Designing a minibinder against a Micrococcales N-acetyltransferase

A proline, its ring rigid and nonpolar, sat in a helix at the heart of this site, with hydrophobic neighbours around it and an aspartate close by. It belonged to our target, an N-acetyltransferase from Micrococcales, and facing it was a helical minibinder of 72 residues. Every structure and outcome here was computed, and no binding was tested in the laboratory.

The target sequence: MDSGRATSLSEYTTERLLLRRFTADDAPFVLAVHQHPDLVRFVPSCAQRTLGEAQEWIASVIETQTPGRGWWCVVTADGVPIGAVVLKPIPPSAGHDQQDIEIGWRQHPSFTGHGYITEAAAAILTEAFGSGLTRVVAVTDPENVRSQRVCQRLGMTHLGSTHRYYDQQLELFVATAD

The starting binder: MSEEWKKDPDVQELMAQIDATTDQTERRRLMRMLFFFLFYKFGLEIAVEVIEDLIAEFGEDPSAFSWIRRIR

Computed backbone of the complex, before any changes:
Amino acid sequence: MDSGRATSLSEYTTERLLLRRFTADDAPFVLAVHQHPDLVRFVPSCAQRTLGEAQEWIASVIETQTPGRGWWCVVTADGVPIGAVVLKPIPPSAGHDQQDIEIGWRQHPSFTGHGYITEAAAAILTEAFGSGLTRVVAVTDPENVRSQRVCQRLGMTHLGSTHRYYDQQLELFVATAD
Amino acid sequence: MSEEWKKDPDVQELMAQIDATTDQTERRRLMRMLFFFLFYKFGLEIAVEVIEDLIAEFGEDPSAFSWIRRIR
């Protein structure tokens, strides 16, 4: 069955989760995650204050997504959005031109402790490597211990600190297809 | 605390949109959006109470909102 044709932009299921594309109706979830202190502390440029700002973010995500790339909304079997995973080109810092693909995630704090984000991100990595991608990076703030633990649970290799991405000094993790 | 949700500008805007629409499908979509906004910001109890009141106010079929029970 070619269910990917029906959704054209790739949708996945895991043991407990549906990974689907965002819609405008997800704005309450998007706002809740992007105004939370845990995210704003490490990625202050992503902070949102209103449903309108969340809707603008979703519109941008929808406009730029492609099959196998972009953002997925992570949803439980009961239909509740609890997180997000992204697979996209990572912006190089000024003076650099490497063309890497990054994985990242968001998790609503009320849904931590269940392994949901690790499960979702693992599924995205599996699909990415199965489609021919050989290398995926993740970058985190040095103090973002929670995200670094997700990288470790995903089996990514910690390569140390780098300034190659986002014009920032970040911790670099890598997953390879082998 | 139990009254703070009434003052929230996004709640007020969603309520106004719900009141203004005459399309049942659109009203249900907006009510679902309002439910999740209240759920994430103010908690499940408030979200359920508000949506159940709106179901009664607009004479909606409660079975169209059965997804609320699955979230508990």

That proline was the target's P28. In the starting model, the binder's third helix surrounded it with M33, F36, F37 and Y40, while F39 reached the target's F111 and R29 formed a salt bridge with the target's D25. From the binder's second helix, D10 and L14 met the target's L51, and near the end of the binder's chain I71 touched the target's V80. A script chose the changes, and each variant was built on and compared with the baseline, the leading design at that point.

1. With F37E, predicted affinity fell sharply. The phenylalanine, in the binder's third helix, had rested against the target's P28, L31 and L51, and with glutamate the model could not place the binder reliably. Those target side chains offered nothing to compensate a buried charge, which was the likely problem.

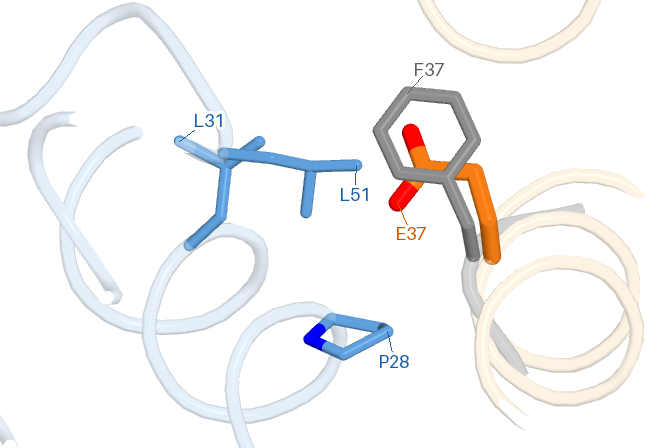
F37E beside the target's P28, L31 and L51, with the old side chain gray, the new one orange and target residues blue. Here and below, any dashes link polar atoms that lie close in one sampled model; the description keeps to bonds found in a majority of the models.

2. F36W raised predicted affinity and became the baseline. Phenylalanine at this third-helix position had touched only the target's P28, whereas tryptophan also reached V80 and P81 in a target loop. Its broader ring plausibly suited the span between the prolines. Elsewhere, the binder's R32 replaced R29 in the salt bridge to the target's D25, and the binder's D10 lost its hold on the target's L51.

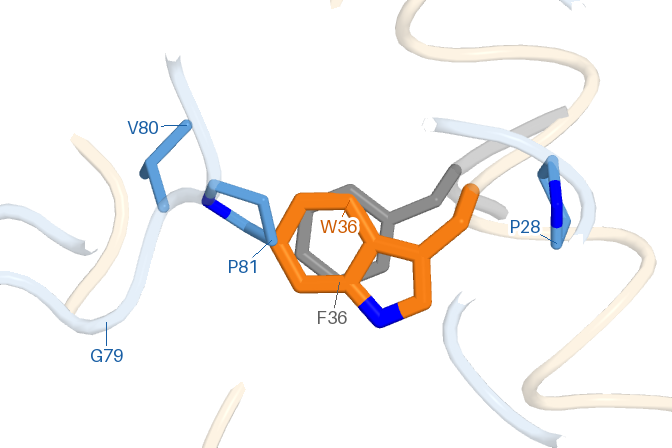
F36W with the target's P28, G79, V80 and P81.

3. Next came D10E+F37Y, and predicted affinity rose. The binder's E10 lay against the target's T50 and L51 and restored the hydrogen bond to the L51 backbone, perhaps because glutamate reaches farther than aspartate. The binder's F37 had by now been touching only the target's L51, and tyrosine added P28 and L31. Either change could have driven the gain, and both were carried forward.

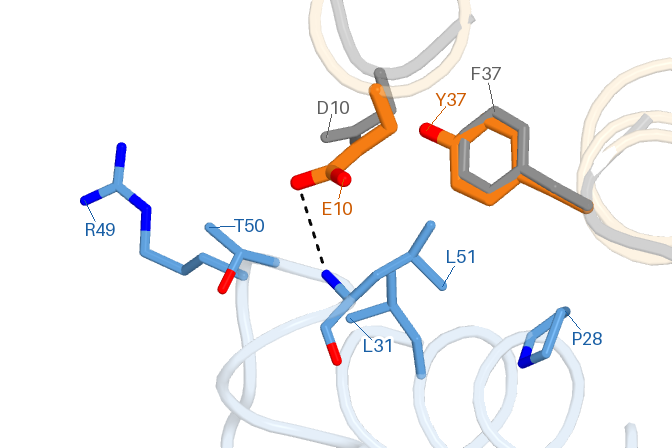
D10E+F37Y with the target's P28, L31, R49, T50 and L51.

4. W36D+R72N brought a steep fall in predicted affinity. No dependable model of the complex emerged. The binder's last residue, R72, had only grazed the target's D78, while W36 had covered the target's P28, V80 and P81. I would suspect the short, charged aspartate on that nonpolar patch, although it was not tested alone.

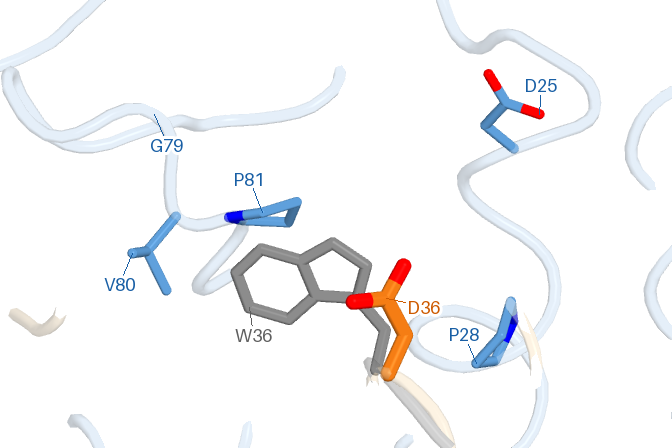
W36D with the target's D25, P28, G79, V80 and P81.

5. For E10L+Y40I, predicted affinity fell a long way. The binder's position became uncertain. Its Y40, in the third helix, had nestled among the target's P28, F29, A32 and H108 and hydrogen-bonded to the backbone of P81. Isoleucine had neither the ring nor the hydroxyl, and leucine at position 10 could not supply a side-chain hydrogen bond to the target's L51. Either loss might have mattered.

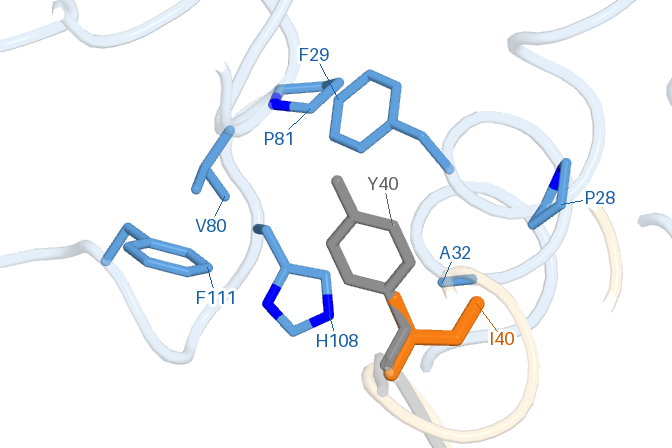
Y40I, laid onto the earlier design's pose, with the target's P28, F29, A32, P81 and H108.

6. Under Y40Q, predicted affinity fell heavily. The binder settled into a different pose, with Q40 against the target's L31 and A32 and a backbone hydrogen bond to the target's Q35. Tyrosine's contacts with the target's P28, F29, H108 and P81 were gone. Hydrogen-bonding ability alone was apparently no substitute for a ring bearing a well-placed hydroxyl.

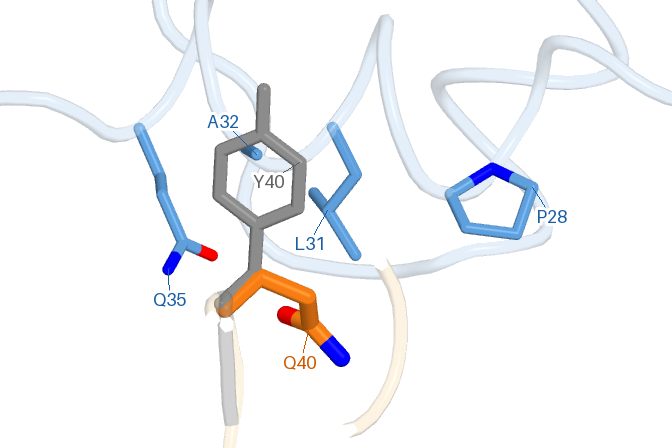
Y40Q with the target's P28, L31, A32 and Q35, the old binder laid onto the new pose.

7. F39W+Y40V sent predicted affinity far below the baseline. The model found no convincing placement for the binder. Its F39, in the third helix, had leaned on the target's V80 and F111, where tryptophan might have been too bulky. But valine also removed the neighbouring tyrosine's ring and hydrogen bond, so the tryptophan could not be judged separately.

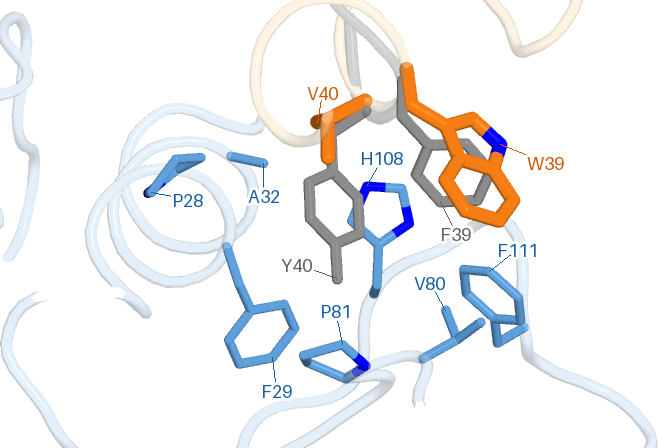
F39W+Y40V, laid onto the earlier design's pose, with the target's P28, F29, V80, P81, H108 and F111.

8. Predicted affinity fell with F39M+R72Y. The binder's M39 only brushed the target's V80 and no longer met F111, while Y72 gave up arginine's faint contact with the target's D78. Methionine is hydrophobic, but a flexible chain probably matched this patch less well than a flat ring. The terminal change may have contributed too.

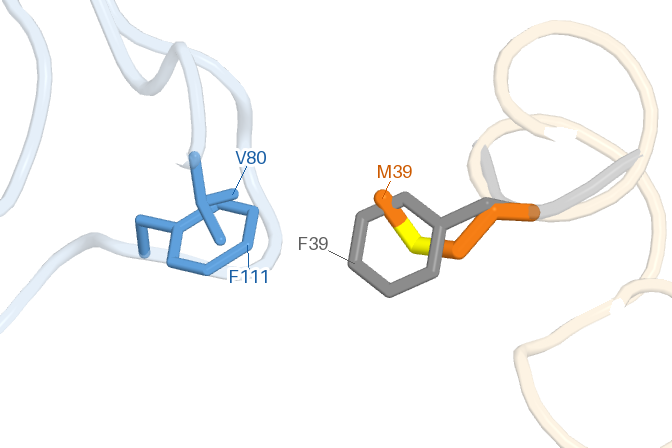
F39M with the target's V80 and F111.

9. Q17E+W36L lowered predicted affinity. Position 17, in the binder's second helix, stayed clear of the target either way. The binder's L36 kept the target's P28 but lost V80 and P81, suggesting that leucine was too small to span them. The binder's F39 also left the target's V80, and its R32 traded the salt bridge with the target's D25 for a hydrogen bond to the target's G79 backbone. New contacts from the binder's R29 and R70, to the target's D25 and D78 respectively, did not make up the difference.

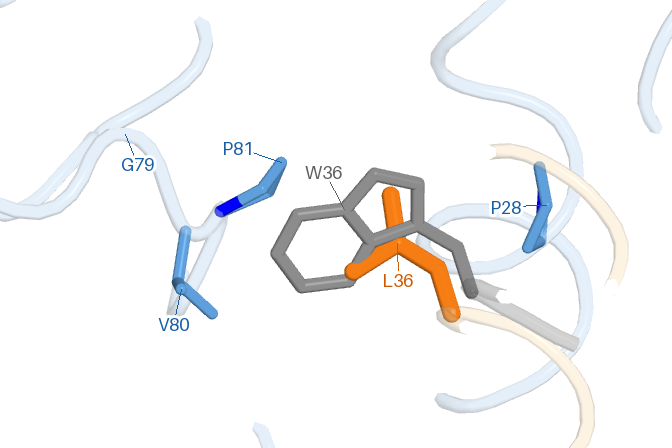
W36L with the target's P28, G79, V80 and P81.

10. With E10D+F58H, predicted affinity fell. Back at aspartate, the binder's position 10 still touched the target's L51 but lost T50 and the backbone hydrogen bond, consistent with glutamate's extra length being useful. Position 58, in the binder's fourth helix, made no lasting contact with the target, though histidine there could have affected the binder's own fold.

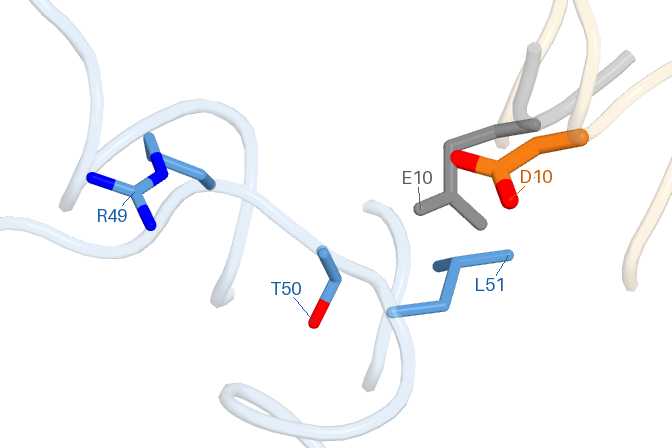
E10D with the target's R49, T50 and L51.

11. F39I+Y40Q produced a large fall in predicted affinity. The binder again adopted a different pose, its Q40 meeting the target's L31 and A32 and forming a backbone hydrogen bond with Q35. The binder's I39 had left the target's V80 and F111 and merely skimmed A32 and H108. This resembled Y40Q alone, so isoleucine offered no evident rescue.

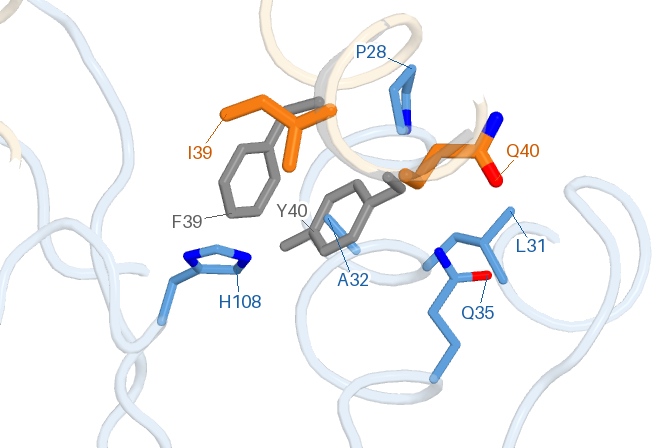
F39I+Y40Q with the target's P28, L31, A32, Q35 and H108, the old binder laid onto the new pose.

12. Y40V on its own made predicted affinity fall steeply. The binder could not be positioned with any certainty. Small, branched valine presumably could neither fill the space among the target's P28, F29, A32 and H108 nor replace the hydrogen bond to P81. This change was therefore enough to account for variant 7, leaving F39W an open question.

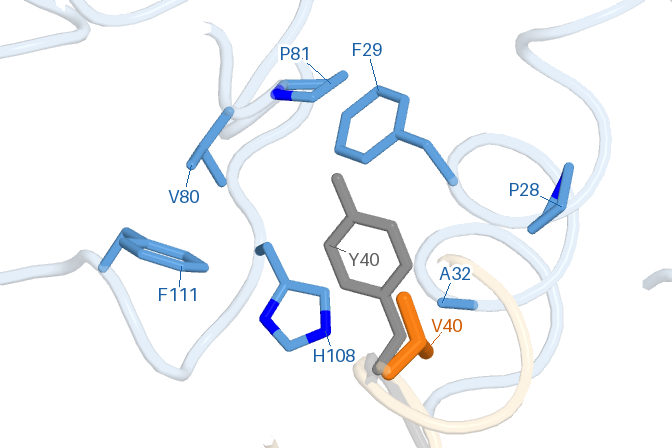
Y40V, laid onto the earlier design's pose, with the target's P28, F29, A32, P81 and H108.

13. After E10Q+L14Y, predicted affinity fell drastically. Both second-helix residues still touched the target's L51, but Q10 lost the target's T50 and the backbone hydrogen bond, and the binder's Y37 came away from the target's L31 and L51. The bulkier Y14 may have crowded out Y37, or position 10 may have needed its charge. The pair could not be disentangled.

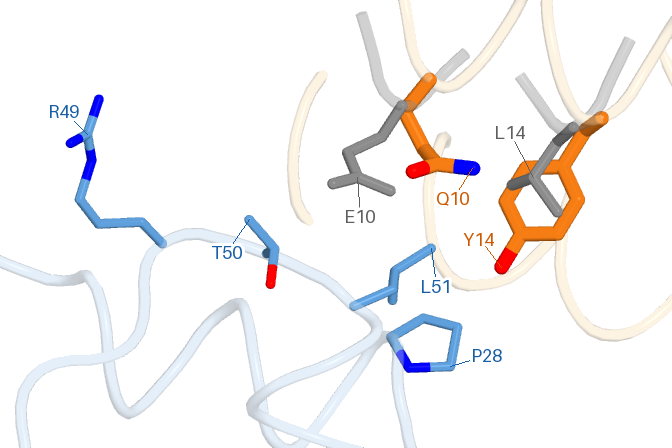
E10Q+L14Y with the target's P28, R49, T50 and L51.

14. K41F+V48A raised predicted affinity, and both changes joined the baseline. The binder's K41, in the third helix, had made no stable contact, whereas phenylalanine settled against the target's L31, A32 and Q35, even as the binder's Y37 let go of L31. Position 48, in the fourth helix, stayed off the target. The new nonpolar contact seemed the likelier source of the gain, though neither change was tried alone.

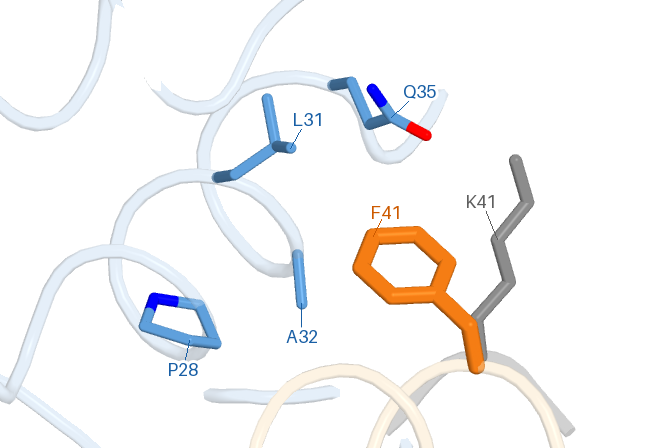
K41F with the target's P28, L31, A32 and Q35.

15. Predicted affinity fell for M33V+Y37M. Yet the binder's V33 kept the target's P28 and added D25, its M37 kept the target's P28 and L51 and added L31, and its R29 regained the salt bridge to the target's D25. The contacts did not explain the fall. Losing a rigid ring at 37, or putting a weaker helix former at 33, might have played a part.

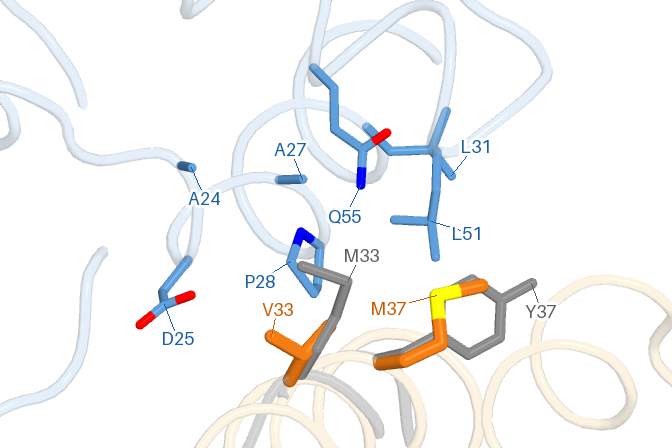
M33V+Y37M with the target's D25, P28, L31 and L51.

16. With F39K+R72H, predicted affinity fell sharply. The binder's K39 kept only a glancing contact with the target's V80 and F111, while H72, like the arginine before it, hardly reached the target's D78. Exchanging an aromatic ring for a charged chain beside a hydrophobic patch was the more plausible cause.

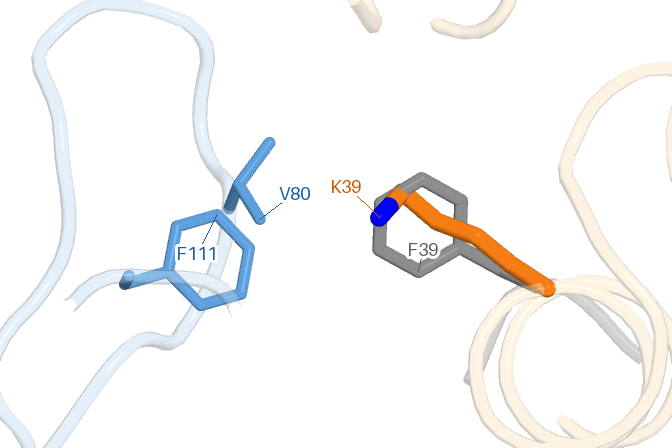
F39K with the target's V80 and F111.

17. L14I+R72H left predicted affinity essentially unchanged, and the baseline stayed. The binder's I14 met the target's L51 as leucine had, and H72 remained marginal at the target's D78. The binder's E10 slipped off the target's T50 and its F41 off the target's Q35, at no apparent net cost. Since R72H was tolerated here, F39K looked more responsible for the previous fall.

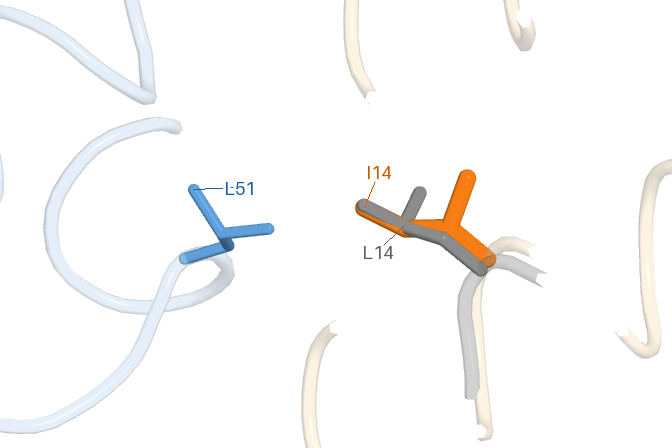
L14I with the target's L51.

18. Y37L+R72F lowered predicted affinity. The binder's L37 touched the target's P28 and L51 just as tyrosine had, F72 lost the faint contact with the target's D78, and the binder's R29 gained a salt bridge to the target's D25. These contacts offered little explanation. As with methionine at 37, a ring may have fitted better, but both substitutions came with another change.

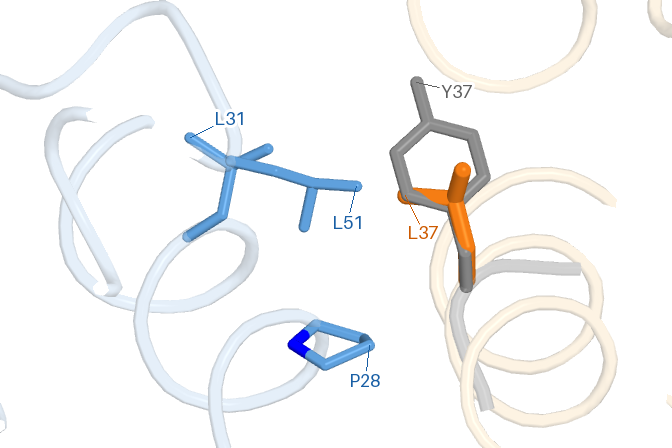
Y37L with the target's P28, L31 and L51.

The best design overall was variant 14, carrying D10E+F36W+F37Y+K41F+V48A. Its predicted affinity was far above that of the starting binder, and its interface was modelled with confidence.

The final sequence: MSEEWKKDPEVQELMAQIDATTDQTERRRLMRMLFWYLFYFFGLEIAAEVIEDLIAEFGEDPSAFSWIRRIR

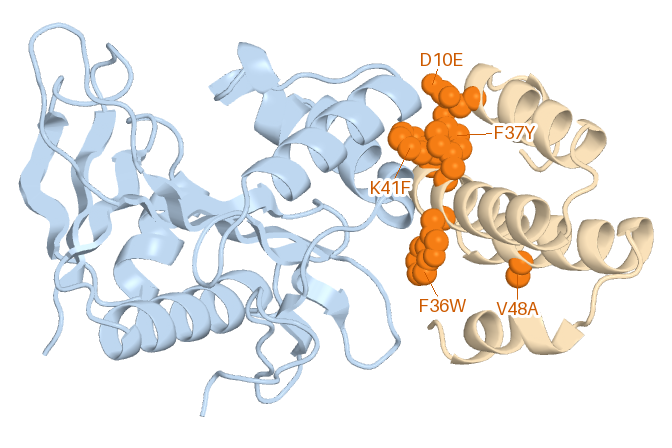
The final complex, with the target pale blue, the binder pale orange and the side chains that differ from the start as orange spheres.

So what did this target want? The predictions favored a cluster of aromatic side chains on the binder's third helix, around the target's P28. The clearest cases were tyrosine at 40, filling the space by the target's F29, A32 and H108 and hydrogen-bonding to the P81 backbone, and tryptophan at 36, spanning the target's P28, V80 and P81. With less certainty, they favored phenylalanine at 39 against the target's V80 and F111, tyrosine at 37 between the target's P28 and L51, and phenylalanine at 41 on the target's L31, A32 and Q35.

Around that core, the models favored glutamate at binder position 10, long enough to reach the target's L51 backbone, and leucine or isoleucine at 14. The binder's R32, M33 and I71 completed the interface at the target's D25, P28 and V80 respectively, while position 72 seemed peripheral. What the predictions disfavored was a charge at 36, 37 or 39, a smaller non-aromatic side chain in place of those rings, possibly extra bulk at 14, and above all the loss of the tyrosine at 40.